# Fitting a nanobody to a HigA antidote protein

A surface that mixes oily side chains with charged ones poses a chemical problem: a binder must cover the nonpolar parts without stripping water from charges it cannot pair. The site here is such a mixture, spread over helices and loops of a HigA-family addiction module antidote protein from Chloroflexota.

Target sequence: MATEVFESGPVDAPVHPGEILGEELEARGLSPRELALQMGRPARAIVEIVRCRRAISPTTALDLERVLGVPARLWMNLQAFYSLDMARLRRENTA

Starting nanobody sequence: EVQLVESGGGVVQPGGSLRLSCVASRILYSGDFMAWYRQTPGNQRDWLATIYDDNETIYADSVKGRFTVSRDNAKNTVYLQMNSLRPEDTALYYCRDFRRSYWGQGTLVTVSS

Here is the predicted structure of the unmutated complex.
Amino acid sequence: MATEVFESGPVDAPVHPGEILGEELEARGLSPRELALQMGRPARAIVEIVRCRRAISPTTALDLERVLGVPARLWMNLQAFYSLDMARLRRENTA
Amino acid sequence: EVQLVESGGGVVQPGGSLRLSCVASRILYSGDFMAWYRQTPGNQRDWLATIYDDNETIYADSVKGRFTVSRDNAKNTVYLQMNSLRPEDTALYYCRDFRRSYWGQGTLVTVSS
């Protein structure tokens, strides 16, 4: 079976960065509410991200870096790839 | 089924080196974010390093300068080169596929004098 070297193509079920954040919180024993408190952000904003209903903004990514030690650039790249994958899926489904 | 399999763990003396491998059951290429984590007993998993687009890498401060992550997409493999190992590096080391949220089973590294 031949292996091609391409940019990662779209996936059928793209992973929202909130899933990654939720796993980071579980690993740390930290609730979304506790994280929000440490970030100085409303709990609803963090809960919505973890439930995959809200995008990670640059401001949020910087706060995540400060509190969790995971670089803001990583959060922003995860968000960008998710958004692109979803846009591709939406276009495929409107034909 | 997508899986990540870590290997290369073992027992090494302080100051020694070890190279870990993570083989993916799927094709990897430059757009995929692959990361290494570790976990010590009684503690949470800690992020160590990520390799992503253009082979750019990001490291946690605790390992910067000592650990190097790399990848060979033709082999669907990510590596962690660990140098100048210390007893506090003793841990179970995990590979993670960030974009698809998969974890490996871990490989044990023990640094003891």

Every structure and binding change below comes from a computational model that judges predicted interfaces, and none is measured. Each candidate is made from and compared with the template, the best design so far. Numbering is sequential along each chain, with no antibody scheme, and CDR1 to CDR3 are the nanobody's variable loops.

## 1. F98L and S101G

Do F98L and S101G, both in CDR3, disrupt the binder's association with the target? No, they are predicted to promote it.

The starting nanobody cannot be placed reliably on the target, so there are no old contacts to compare. Now binder L98 rests against target L78, while G101 grazes target V15. Smaller side chains may let the loop settle onto the surface, though neither mutation can be credited alone. This candidate becomes the template.

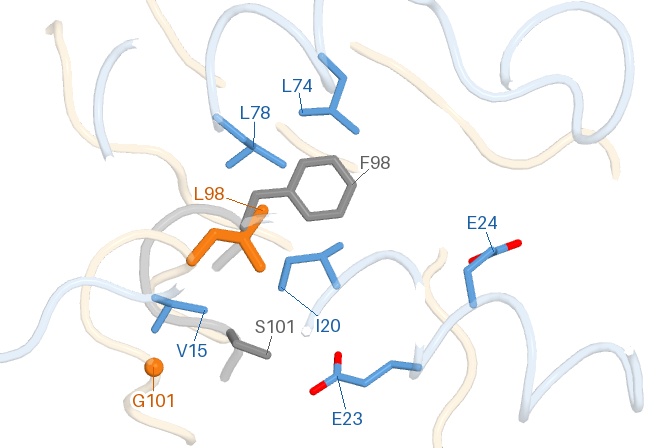
F98L and S101G, with old side chains in gray, new ones in orange, and target V15, I20, L74 and L78 in blue. These views use one predicted model apiece and draw its polar contacts as dashes; the text follows the consensus of the predictions, so the two can differ.

## 2. F33I and R100L

Does the candidate with F33I and R100L gain or lose affinity? It loses a great deal of predicted affinity.

In the template, F33 in CDR1 lies against target L74, N77, L78 and F81. R100 in CDR3 touches target V11 and hydrogen-bonds to the target backbone at G9 and P10. The candidate has no dependable pose. Leucine's side chain cannot donate those bonds, and isoleucine's early branch may fit poorly, so either mutation could be responsible. Both are dropped.

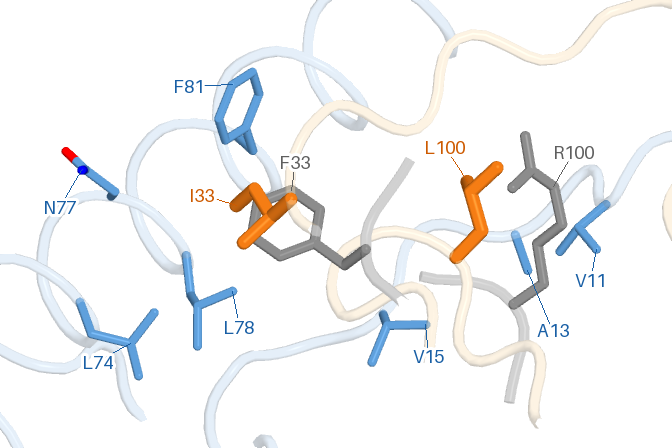
F33I and R100L beside target V11, L74, N77, L78 and F81.

## 3. E56G and I58D

Do E56G and I58D in CDR2 do anything to binding at all? Yes, they strengthen it in the model.

Binder E56 gives up its salt bridge with target R73, which glycine only brushes. Binder position 58, formerly against target P71 and L74, keeps P71 and takes over the bridge as aspartate. Nearby, binder Y52 trades a hydrogen bond to target N77 for one to the L74 backbone, and binder W47 gains contact with target P71. Moving the negative charge may seat the whole loop better. Both mutations carry forward.

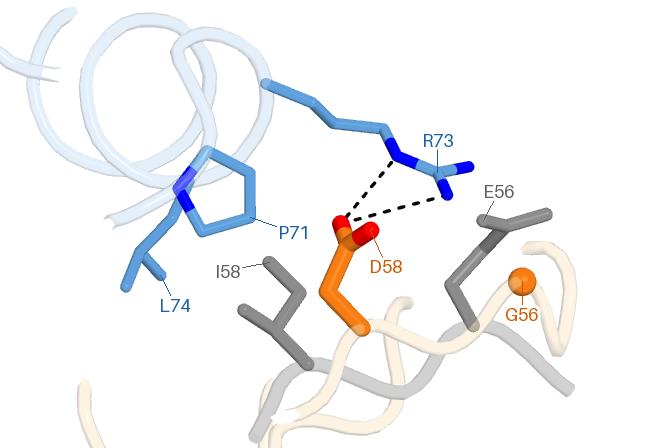
I58D and E56G with target P71, R73 and L74.

## 4. F33R

Does F33R disrupt association? Yes, predicted association is severely disrupted.

The ring of binder F33 covers target N77, L78 and F81, and with arginine there the model finds no convincing placement. The likely cause is the cost of burying a charge on a largely hydrophobic patch. The template keeps F33.

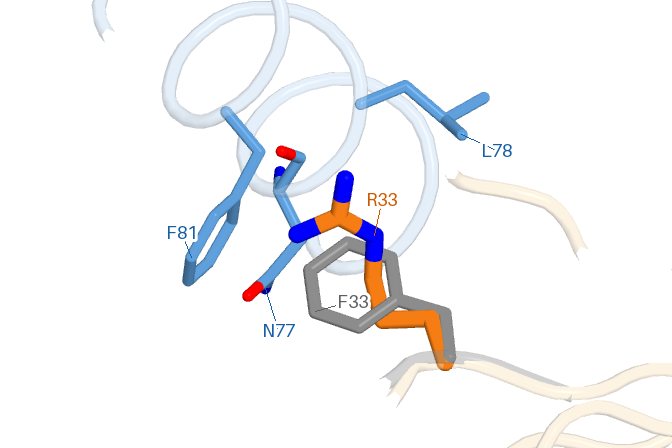
F33R laid onto the template's pose, with target N77, L78 and F81.

## 5. F33P, G56P, R96Y and L98E

Is affinity gained or lost with F33P, G56P, R96Y and L98E? It is predicted to fall sharply.

The mutations reach all three loops and leave no trustworthy pose. They remove the ring that covers target F81, the arginine that pairs with target E23 and the leucine that meets target L78, while the prolines restrict the backbone. Any of these could matter, and none is kept.

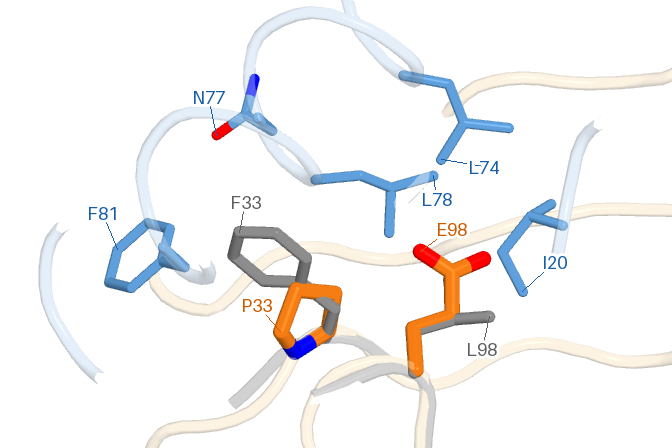
F33P and L98E laid onto the template's pose, with target I20, L74, N77, L78 and F81.

## 6. R96H and L98M

Do R96H and L98M in CDR3 make any difference to binding? Yes, they greatly weaken computed binding.

Binder R96 forms a salt bridge with target E23, whereas histidine merely skims target I20. Binder M98 keeps leucine's contact with target L78 and adds L74, but binder R99 loses its backbone hydrogen bond to target V15. The missing salt bridge is a plausible cause, although this pair does not isolate it. The template stands.

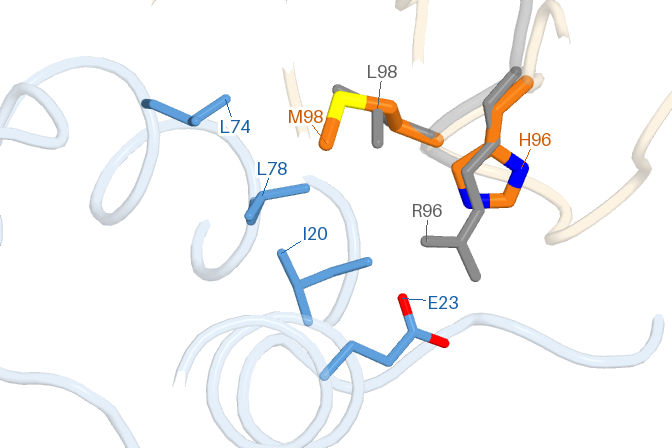
L98M and R96H near target I20, E23, L74 and L78.

## 7. F33L

Does F33L interfere with association? No, the model expects it to promote association.

Binder L33 meets target N77, L78 and F81 just as phenylalanine does, so the contacts alone do not explain the gain. Perhaps leucine keeps the patch covered while fitting more easily than a rigid ring. L33 joins the template.

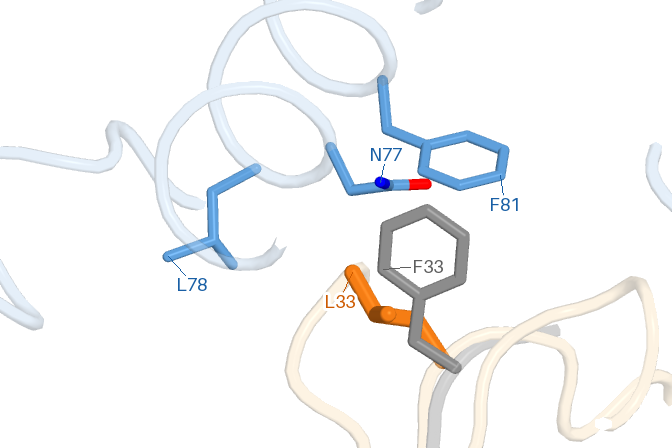
F33L against target N77, L78 and F81.

## 8. R96T

Does the R96T candidate gain or lose affinity? It loses predicted affinity.

Threonine is short and neutral, and makes no lasting contact where arginine reaches target E23. Elsewhere, binder L33 gains contact with target L74 as binder T50 loses it, and binder R99 gives up its backbone bond to target V15. This single mutation shows that R96 contributes in the model, probably through its salt bridge. Arginine stays.

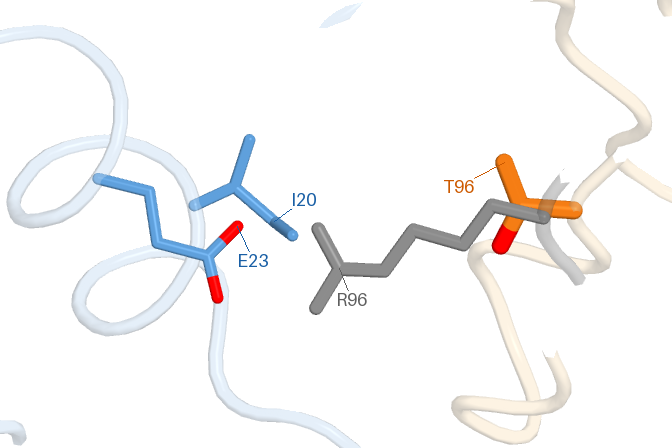
R96T with target I20 and E23.

## 9. Y52K and R99K

Do Y52K and R99K affect binding at all? Yes, modelled binding is far weaker.

Binder Y52 lies along target R73, L74 and N77. Binder R99 leans on target F81 and pairs with D85, despite the like charge of target R88 nearby. With both lysines, the binder has no reliable placement. K52 may be repelled by target R73, and K99 keeps the charge but lacks arginine's flat end for packing. Their effects cannot be separated, and neither is retained.

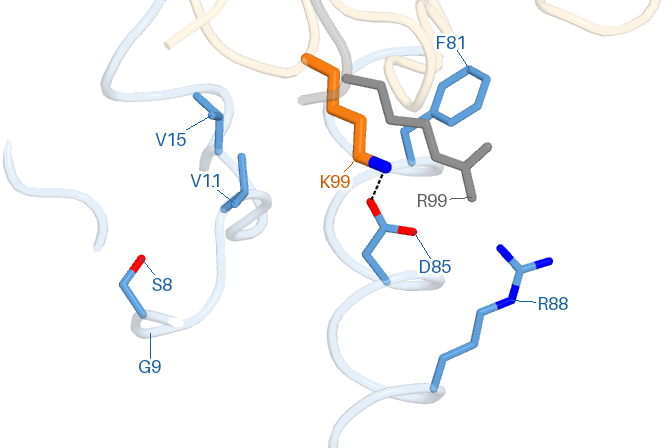
R99K among target V11, V15, F81, D85 and R88.

## 10. Y52E and D58E

Do Y52E and D58E in CDR2 disrupt association? Yes, the predicted disruption is large.

Binder E52 forms a salt bridge with target R73 and a hydrogen bond to N77, but tyrosine's packing and its bond to the target L74 backbone are gone. Binder E58 still touches target P71, without aspartate's bridge to R73. The new polar contacts apparently cannot repay these losses, and the template is unchanged.

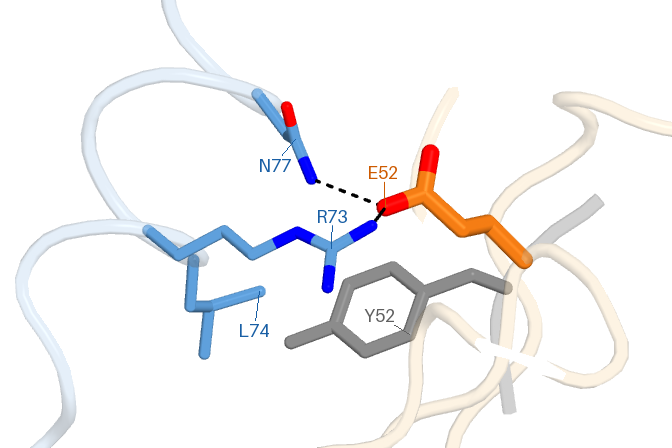
Y52E beside target R73, L74 and N77.

## 11. L28M and Y29R

Does the candidate with L28M and Y29R gain or lose affinity? Neither; predicted affinity is about the same.

In CDR1, R29 makes a salt bridge with target E7, where tyrosine only grazes target F6. M28 loses leucine's contact with target V5, which binder I27 picks up, and binder L33 slips off target F81. The changes may cancel, or a bridge at this edge may be worth little in water. Neither mutation is adopted.

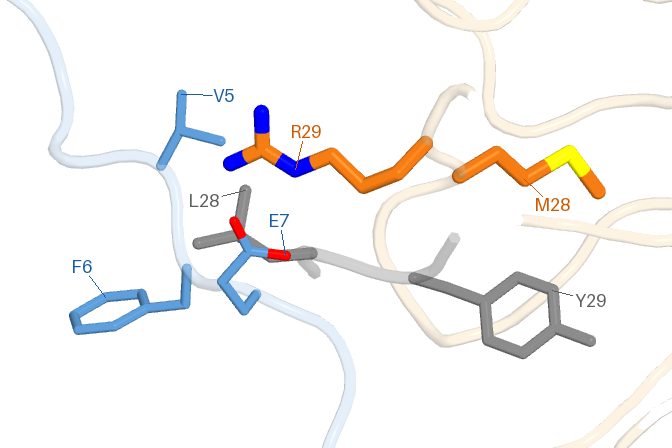
Y29R and L28M, with the template laid onto the candidate's pose, near target V5, F6 and E7.

## 12. L28P, S30R, T50Y and L98M

Do L28P, S30R, T50Y and L98M do anything to binding? Yes, together they strengthen predicted binding.

In CDR2, Y50 spans target P71 and L74, where threonine reaches only L74. Binder position 98 shifts from target L78 to I20. In the binder's framework, Q44 gains a hydrogen bond to target E26, and W47 trades target L74 for V70. Binder positions 28 and 30 exchange their packing against target V5 and E7 for glancing contacts.

Broader hydrophobic coverage may explain the gain, but no mutation is isolated. The result does suggest that M98 is tolerable, pointing further toward R96H in candidate 6. All four mutations enter the template.

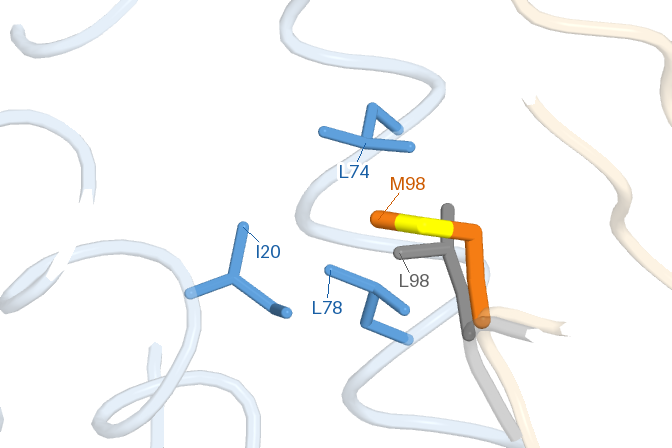
L98M with target I20, L74 and L78.

## 13. Y52W and T57K

Do Y52W and T57K in CDR2 disrupt association? Yes, strongly, according to the model.

Binder W52 still covers target R73, L74 and N77, but lacks tyrosine's hydrogen bond to the L74 backbone. Binder K57 bonds through its backbone to target R73, which threonine scarcely touches. Binder L33, Q44 and W47 all lose contacts, so the larger ring may shift the interface, though the added positive charge could also hurt. Both mutations are discarded.

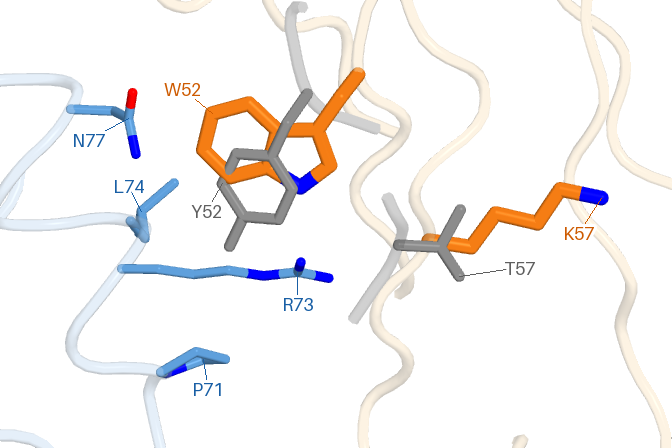
Y52W and T57K near target P71, R73, L74 and N77.

## 14. L33F

Does L33F raise or lower affinity? It lowers computed affinity.

The restored phenylalanine keeps leucine's contacts with target L74, L78 and F81 and adds N77, while CDR3 gains hydrogen bonds to the target backbone. However, binder D32 leaves target F81, and binder W47 leaves target V70. These mixed changes give no clear explanation, but the preference for leucine agrees with candidate 7. L33 remains.

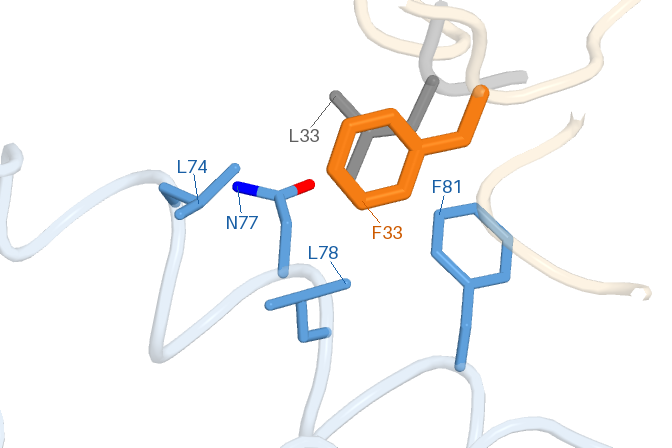
L33F against target L74, N77, L78 and F81.

## 15. Y52V and G101L

Do Y52V and G101L change binding at all? Yes, they are expected to weaken it greatly.

Binder V52 touches target F81, abandoning tyrosine's contacts with R73, L74 and N77. In CDR3, L101 reaches target V15, E19 and I20, where glycine only brushes V15. Losing tyrosine may outweigh that new packing, or leucine may crowd the loop. The template stays as it is.

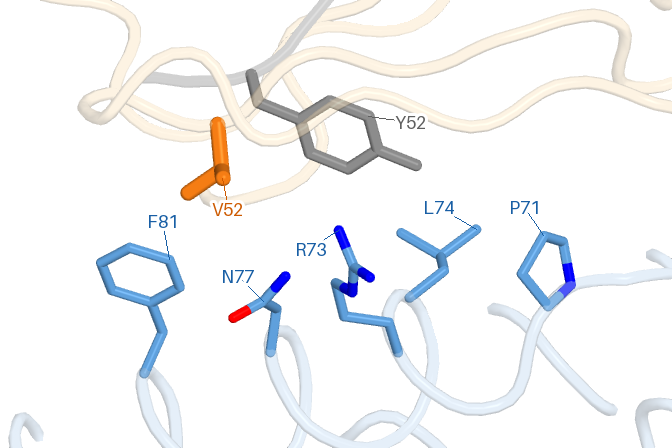
Y52V with target P71, R73, L74, N77 and F81.

## 16. Y50L and Y52Q

Do Y50L and Y52Q disrupt association? Yes, predicted association is much poorer.

Binder L50 holds target L74 but no longer reaches P71. Binder Q52 offers a hydrogen bond to target N77 in place of tyrosine's packing and backbone bond, and binder L33 loses target L74 and L78. Removing both CDR2 rings probably leaves the hydrophobic patch poorly covered. Neither mutation is kept.

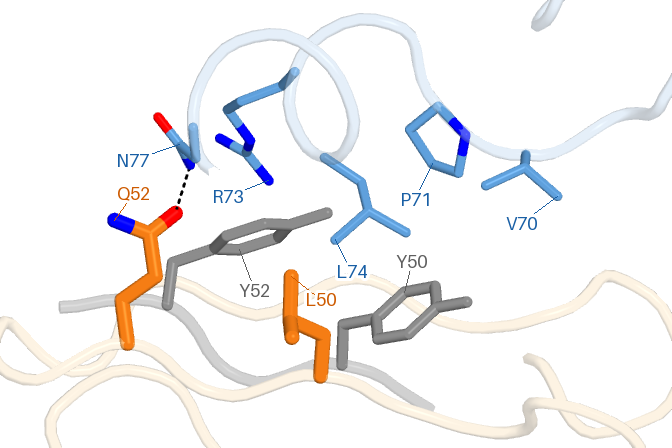
Y52Q and Y50L beside target V70, P71, R73, L74 and N77.

## What this target wants from a binder

The best design is candidate 12, predicted to bind far better than the start, with a confidently modelled interface. It carries L28P, S30R, F33L, T50Y, E56G, I58D, F98M and S101G.

Final sequence: EVQLVESGGGVVQPGGSLRLSCVASRIPYRGDLMAWYRQTPGNQRDWLAYIYDDNGTDYADSVKGRFTVSRDNAKNTVYLQMNSLRPEDTALYYCRDMRRGYWGQGTLVTVSS

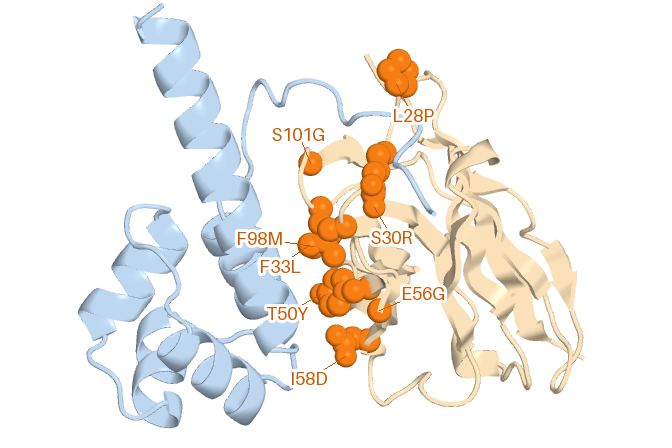
The final complex, with the target pale blue, the binder pale orange and side chains that differ from the start as orange spheres.

The predictions favor a hydrophobic center. Leucine at binder position 33 covers target L74, L78 and F81 and outperforms phenylalanine. Binder W47 and Y50 extend the cover toward target V70 and P71, and binder M98 meets target I20. Tyrosine appears best at position 52, where it combines packing with a hydrogen bond to the target backbone. Every replacement fares far worse, although each comes with a second mutation.

Around this center, the predictions favor complementary polar groups. Binder R96 pairs with target E23, binder R99 with target D85, and a CDR2 acid, D54 in the final design, with target R73. Binder Q44 and R100 add hydrogen bonds to target E26 and S8, respectively.

They argue against putting arginine at binder position 33, replacing R96 with a short neutral side chain, or giving up Y52 for a new salt bridge or extra contacts elsewhere.